# Side-chain replacements in a nanobody against a Nocardia DUF397 protein

The nanobody covered a patch of the target, a DUF397 domain-containing protein from Nocardia, where a helix lay beside a loop. The surface combined exposed hydrophobic side chains with acidic ones.

Target sequence: MRSKWFKSSFSGSEHTCVEVRFAGDLVLVRDSKYLRDASNDPAAQPVIEVAAELWQVFLDLATGVEQGVFDGVPSVEVKGDGRVVLRAEDGTVLAYTSGEWDAFIAGIRSAEFCLVA

Starting nanobody: QVQLVESGGGLVQAGDSLRLSCAASGRKVSFYESGWFRQAPGKERERVASIKLPGRSTDYADSVKGRFTISRDNAKRTLYLQMNTLKPEDTAVYYCAARASLRKTYWGQGTQVTVSS

Here is the predicted structure of the unmutated complex.
Amino acid sequence: MRSKWFKSSFSGSEHTCVEVRFAGDLVLVRDSKYLRDASNDPAAQPVIEVAAELWQVFLDLATGVEQGVFDGVPSVEVKGDGRVVLRAEDGTVLAYTSGEWDAFIAGIRSAEFCLVA
Amino acid sequence: QVQLVESGGGLVQAGDSLRLSCAASGRKVSFYESGWFRQAPGKERERVASIKLPGRSTDYADSVKGRFTISRDNAKRTLYLQMNTLKPEDTAVYYCAARASLRKTYWGQGTQVTVSS
């Protein structure tokens, strides 16, 4: 179980990526590029929380294995230009480029984000 | 809020088949667990079949294995129970149930299935 922020091994040496942290009964998701804008307040960095027992449902939504709208699971919207927007029930939004998302998906398919039950 | 409505019950003879449907209405949310239950007169309600996410794994009561099949159609927001080779012991009110959140199970009103010898 990874208790620190980590990213897909398919993300490049650049720091723009999907970051994930396992935090007990929650899984946290954030956007590493938030802090690249010096005007952004680090204390206000948006974080999406997903209950650990729903985490695999989110991974299945992300890879297209599952479809639908689930309470407690962020929606995954793929824009026409390949950008991806995650929306949590509380209104928190994370936006990713197609490259960042593709690296995340590759990581999912390589079992890098599995919670060991 | 979500409402579940069962249909497809009726009076049939032993050996016949029936297909029950459970349609969801109201808030357009998906279910990460859905199932069919039944209650015969004088008996406690028992689980007949369920589908759970992730993985869409199914589980069946021993008394119906090989005869009943649970399935769902996410586009129609409908849960099905295909009941083959019906026996008089299958006579009961059949209920559908679904979970859209970790805290709440929605129940339908039930549909009567009567199997005559």

Residues are numbered sequentially along each chain, not by an antibody scheme. Every structure was computed, and every effect on binding was a prediction drawn from the modelled interface, not a measurement.

At the start, the binder's CDR1 ran along the target's V69, F70 and D71 and reached its L54. CDR2 met the target's Q56, E66 and F70, while CDR3 rested against its E53 and L54.

## 1. K28G/V29L/L53I

The K28G/V29L/L53I variant seemed, by prediction, to bind less strongly than the starting design. In CDR1, G28 only grazed the target's V69, as the lysine had, while L29 lay more fully against V69 and D71. In CDR2, I53 kept the target's F70 but exchanged E66 for V57. Salt bridges from the binder's R27 to the target's D71 and from its framework R72 to the target's E66 disappeared, possibly outweighing the added packing.

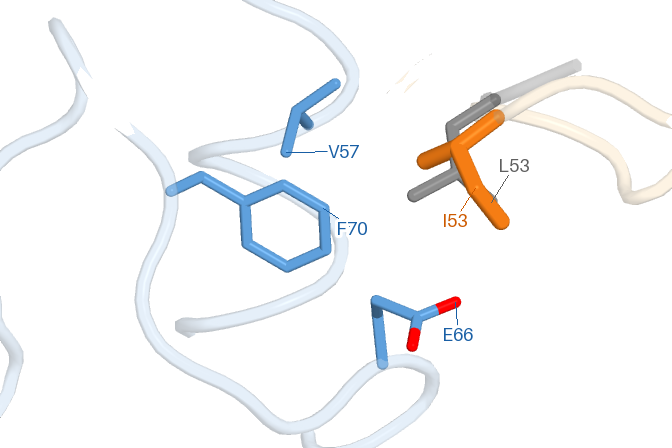
The binder's L53I with the target's V57, E66 and F70, showing the old side chain in gray, the new one in orange and the target's residues in blue. Dashes in these pictures mark polar contacts in a single prediction; only those that persist from model to model count as bonds in the text.

## 2. S30P/S57R/S101G

The binder bearing S30P/S57R/S101G was predicted to stick far worse than the starting design, and it could not be placed reliably. The binder's S30 had hydrogen-bonded to the backbone of the target's V69, whereas its S57 made no lasting contact and its S101 only brushed the target's D71. Proline lacks an amide hydrogen and restricts the backbone, making it a plausible culprit, though it was not tested alone.

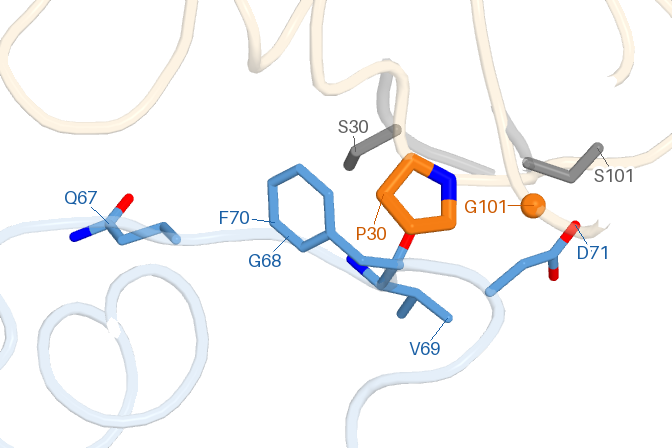
S30P and S101G near the target's Q67 to D71, with the variant laid onto the earlier design's pose.

## 3. Y32M/L102Y

Grafting Y32M/L102Y onto the starting design greatly loosened its predicted grip and left no trustworthy model of the complex. The binder's Y32 had rested on the target's L54 and F70, and its L102 in CDR3 on the target's E53 and L54. Reshaping both partners of the target's L54 at once may have spoiled the hydrophobic fit.

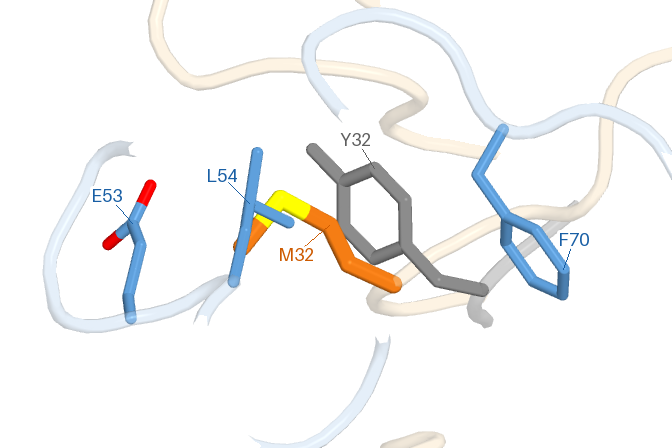
Y32M beside the target's E53, L54 and F70.

## 4. S30Y

With S30Y as the only replacement, computed affinity fell sharply, and the binder's position became uncertain. The serine had sat against the target's F70, close enough for the binder's main chain to pair with that of the target's V69. A bulky ring probably could not fit where the chains came so near.

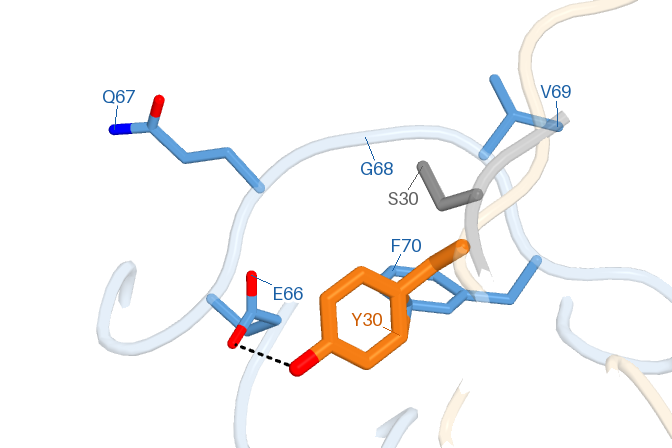
S30Y along the target's loop from E66 to F70.

## 5. S30D/Y32L

When the binder carried S30D/Y32L, its predicted affinity rose, and this variant became the best design so far. The binder's D30 preserved the serine's hydrogen bonds to the target's V69 and its contact with F70. Its L32 met the target's L54 and F70, as the tyrosine had, while its R72 lost the salt bridge to the target's E66.

No new contact explained the gain. Leucine may have nested better between the two hydrophobic residues, but this pair of replacements could not settle that.

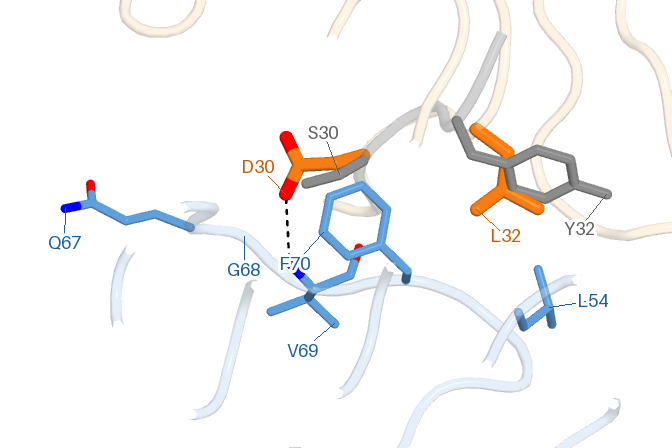
S30D and Y32L with the target's L54, V69 and F70.

## 6. V29R/S57R/R103K

The V29R/S57R/R103K variant appeared in the model to bind more strongly than the best design so far, and all three replacements were carried forward. The binder's V29 had only skimmed the target's V69 and D71. R29 lay against both, reached the target's E89, formed salt bridges with D71 and E89, and hydrogen-bonded to the backbone of F70.

A long, positive side chain suited this acidic edge of the site. The binder's positions 57 and 103 made no lasting contact before or after, so R29 was the most visible explanation, although its contribution was not isolated.

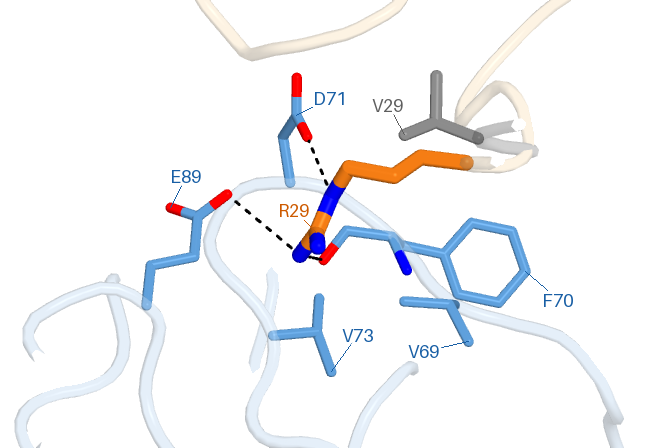
V29R among the target's V69, F70, D71 and E89.

## 7. L32S

The binder bearing L32S was computed to hold the target far less well than the best design so far. Serine lost the target's L54 and scarcely reached F70, and the binder's L102 also came away from the target's L54. A new hydrogen bond from the binder's N74 to the target's E66 did not compensate. The small, polar side chain probably left the hydrophobic patch underfilled.

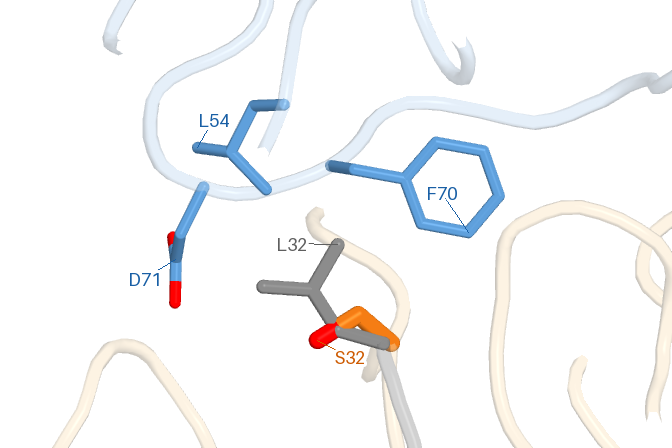
L32S with the target's L54, F70 and D71.

## 8. D30S/A100R/L102H

Introducing D30S/A100R/L102H loosened the predicted grip relative to the best design so far. The binder's S30 kept the aspartate's contacts. In CDR3, R100 turned a glancing contact with the target's D71 into a salt bridge, while H102 lost the target's L54 and only grazed E53.

The binder's N74 gained a hydrogen bond to the target's E66, but its R27 lost the bridge to D71, and its R29 no longer bonded to F70 or lay against D71. The new arginine may simply have displaced existing partners of that aspartate, while histidine gave up hydrophobic contact.

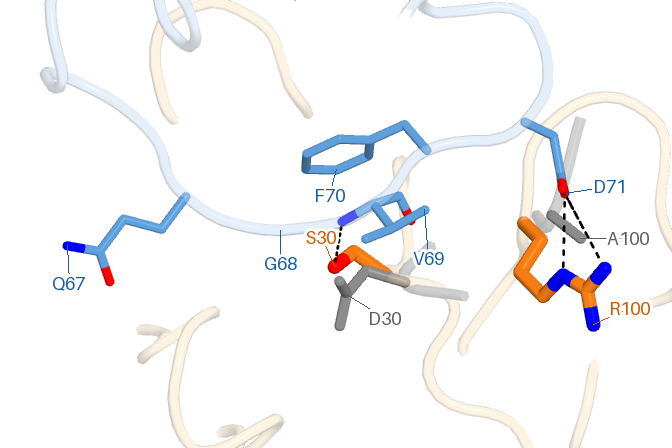
D30S and A100R near the target's V69, F70 and D71.

## 9. L32Y

L32Y restored the binder's original tyrosine, and modelled affinity fell far below that of the best design so far. The ring still touched the target's L54 and F70, and the binder's N74 gained a hydrogen bond to the target's E66, so the contacts did not explain the loss. Together with the serine result, this suggested that size and shape both mattered here, and it pointed to leucine as a source of the gain in variant 5.

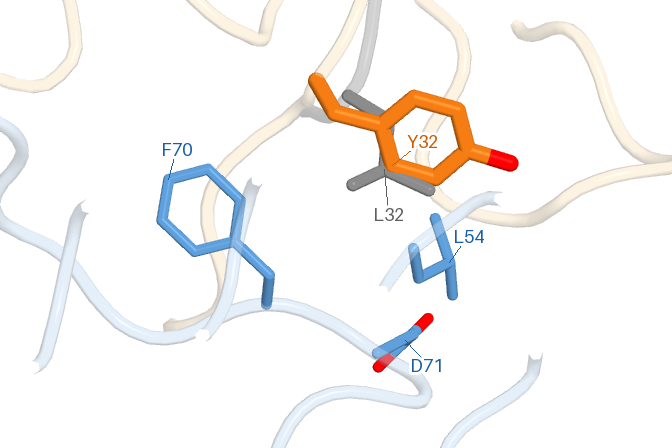
L32Y with the target's L54, F70 and D71.

## 10. L53K/S101A

With L53K/S101A, the binder was expected to have far lower affinity than the best design so far, and no dependable binding arrangement emerged. The binder's L53 had by now settled against the target's V57, E66 and F70, while its S101 lightly touched the target's D71. Putting a charge into the largely hydrophobic setting of the leucine was one possible cause, though the alanine could also have contributed.

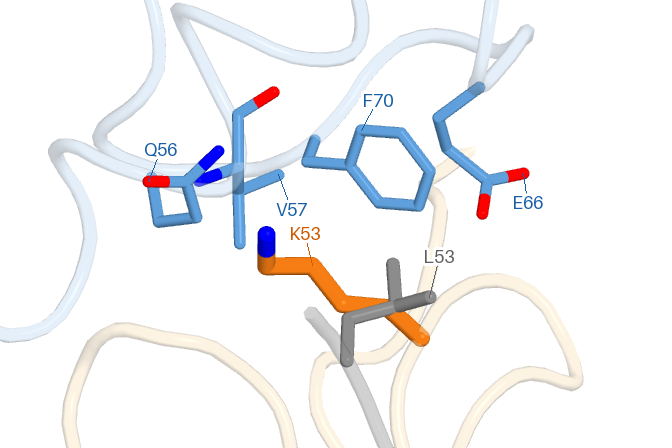
L53K near the target's Q56, V57, E66 and F70, with the variant laid onto the earlier design's pose.

## 11. P54Q

The P54Q variant seemed to bind far more weakly in the prediction than the best design so far. The binder's proline in CDR2 had rested on Q56 and V57 of the target's helix. Glutamine left both and met the target's E66 instead. The compact, rigid ring had probably provided a close fit to the helix and helped shape CDR2.

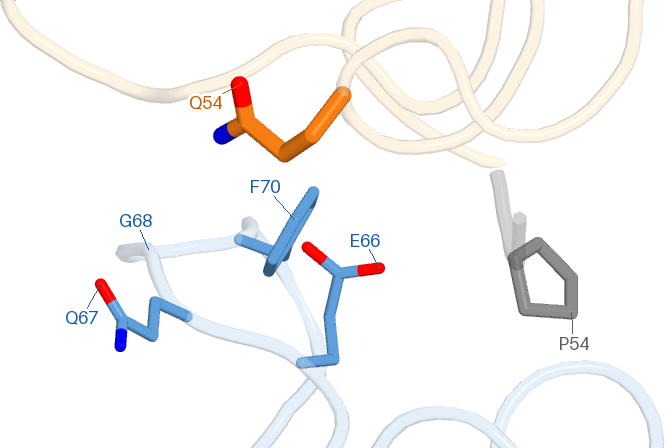
P54Q near the target's E66, Q67, G68 and F70, with the old binder laid onto the new pose.

## 12. A100H

The binder bearing A100H was predicted to stick less well than the best design so far. Histidine, like alanine, only brushed the target's D71, but its neighbours changed. The binder's R29 exchanged its hydrogen bond to the target's F70 for packing and no longer lay against E89, while its L102 left the target's L54. New hydrogen bonds from the binder's N74 to the target's E66 and Q67 did not make up for this. The larger ring may have nudged CDR1 and CDR3 out of position.

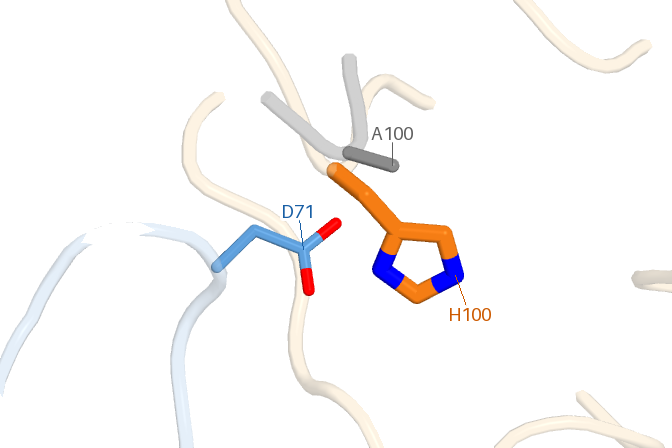
A100H beside the target's D71.

## 13. L53K

Grafting L53K alone onto the best design so far weakened its computed grip. Lysine kept the target's E66 and F70 and formed a salt bridge with E66, but lost V57. The binder's D30 gained contact with the target's G68, while its R29 lost E89 and the hydrogen bond to F70.

The salt bridge apparently did not repay the lost hydrophobic fit. The decline was milder than in variant 10, suggesting that S101A had added to the damage there.

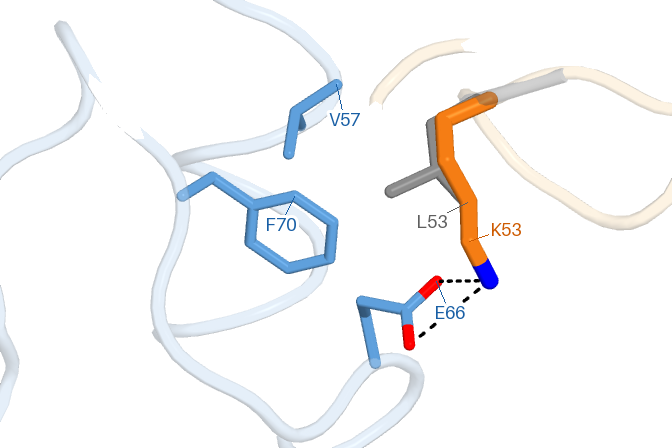
L53K with the target's V57, E66 and F70.

## 14. A100P

The replacement A100P lowered predicted affinity relative to the best design so far. Contact with the target's D71 remained marginal. The binder's D30 picked up the target's G68, but its R29 lost E89 and the hydrogen bond to F70. Proline and histidine both disturbed this neighbouring loop without adding a useful contact of their own, suggesting that the binder's position 100 suited a small residue with an ordinary backbone.

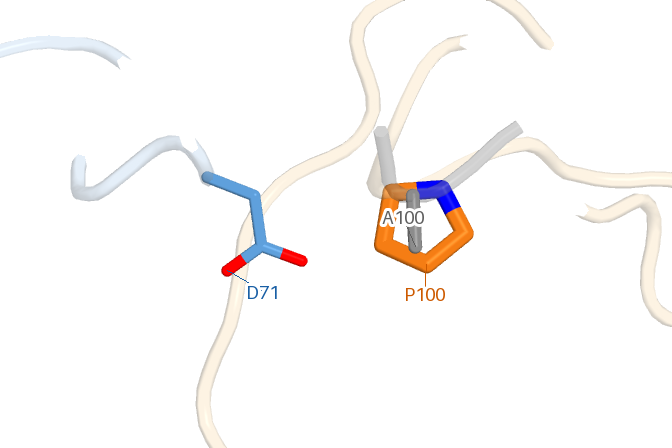
A100P beside the target's D71.

## 15. R29F/S101G

Carrying R29F/S101G, the binder was expected to have lower affinity than the best design so far. Its F29 lay against the target's V69, F70 and D71 but could not supply arginine's salt bridges or side-chain hydrogen bonding. Its G101 only skimmed D71, as serine had. The binder's R27 also lost its bridge to the target's D71, and its L53 left the target's V57. Reduced charge pairing, a more flexible CDR3 or both could have been responsible.

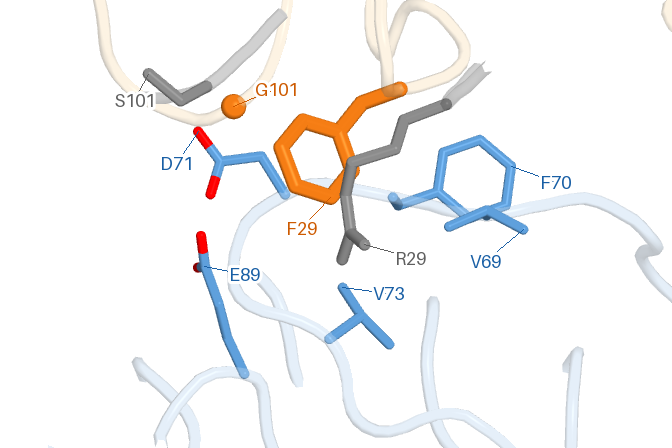
R29F and S101G near the target's V69, F70, D71 and E89.

## 16. E33A

The E33A variant appeared, by computation, to bind more strongly than the best design so far and took its place. Neither glutamate nor alanine at this CDR1 position made lasting contact with the target. The binder's R29 lost its packing against the target's D71 and E89 while keeping the salt bridges, so the contacts did not account for the gain. Removing a negative charge may have eased the approach to an acidic surface, or let the binder's loops settle differently.

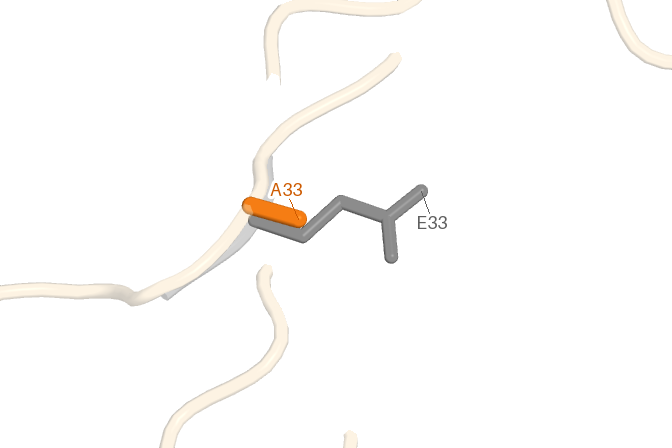
E33A, with no target residue close enough to be drawn.

## 17. R29V/D30S/L32Y

The binder bearing R29V/D30S/L32Y, which restored three original CDR1 residues, was predicted to stick far worse than the best design so far. Its V29 met the target's F70 but lacked the arginine's polar contacts, while its S30 and Y32 kept their predecessors' partners. Farther away, the binder's L53 and P54 both left the target's V57, and its R99 lost a salt bridge to the target's E53. The altered CDR1 seemed to have shifted the binder against the helix.

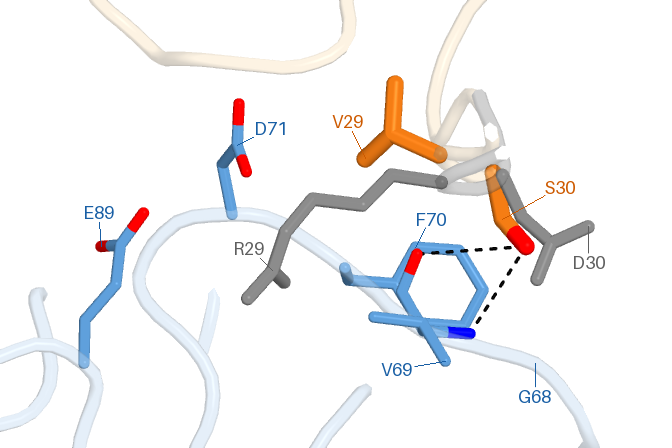
D30S and R29V with the target's G68 to D71 and E89.

## 18. R29V/D30S

Grafting R29V/D30S onto the best design so far left its predicted grip about the same, and the pair was not kept. The binder's V29 only grazed the target's V69 and D71. Its S30 retained the hydrogen bonds to V69 and lay against G68 and F70, while its L53 lost the target's V57.

The binder's R29 and D30 were therefore dispensable as a pair in this background, despite the arginine's salt bridges. Since variant 17 differed only by L32Y, its large loss could be traced to the tyrosine.

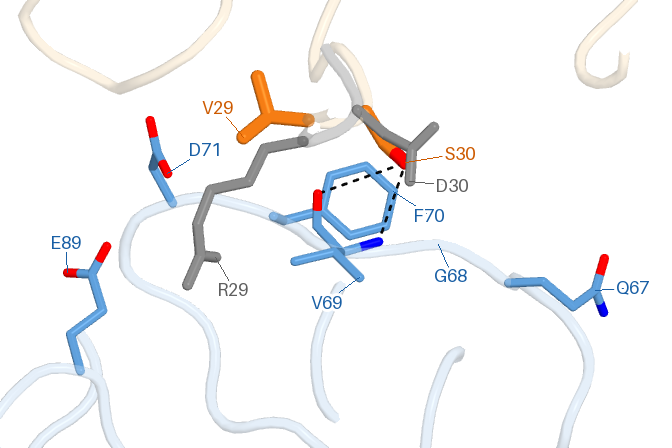
D30S and R29V with the target's Q67 to D71 and E89.

## 19. R29E/L53V/A100T

With R29E/L53V/A100T, computed affinity dropped far below that of the best design so far, and the complex could not be modelled reliably. The binder's position 29 had faced the target's D71 and E89, which would probably repel a glutamate. Valine shortened the side chain that had spanned the target's V57, E66 and F70, and threonine added bulk near its D71. Any of these could have contributed.

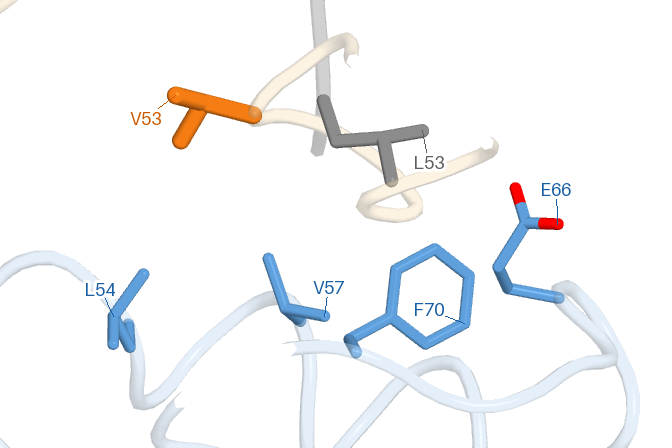
L53V with the target's L54, V57, E66 and F70.

## The best design and what the target favored

The best design overall was variant 16, carrying V29R/S30D/Y32L/E33A/S57R/R103K. It was predicted to bind far better than the starting nanobody, with a confidently modelled interface.

Final nanobody: QVQLVESGGGLVQAGDSLRLSCAASGRKRDFLASGWFRQAPGKERERVASIKLPGRRTDYADSVKGRFTISRDNAKRTLYLQMNTLKPEDTAVYYCAARASLKKTYWGQGTQVTVSS

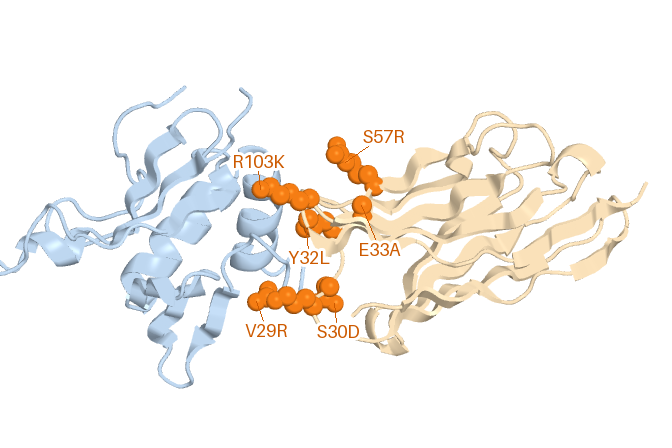
The whole final complex, with the target in pale blue, the binder in pale orange and the side chains that differ from the start as orange spheres.

The predictions favored a closely fitted hydrophobic centre. The clearest preference was for leucine at the binder's position 32, against the target's L54 and F70, where both serine and tyrosine fared far worse. The binder's L53 and P54 were each preferred to the polar replacement tested alone, and together covered the target's V57, F70 and Q56. Leucine at the binder's position 102 also covered the target's L54, though it was only ever replaced in combination. At the binder's position 30, small serine or aspartate allowed backbone pairing with the target's V69.

Around this centre, the predictions favored positive or neutral side chains facing the target's acids. The binder's R27 paired with the target's D71, its R29 with D71 and E89, its R56 with E66, and its R99 with E53. Salt bridges alone did not guarantee a predicted gain, and R29 could be given up together with D30. Alanine was favored at the binder's positions 33 and 100. The choices to avoid were bulk at its position 30, a poor fit at 32, lysine at 53, glutamine at 54, histidine or proline at 100, and probably negative charge at 29 or 33.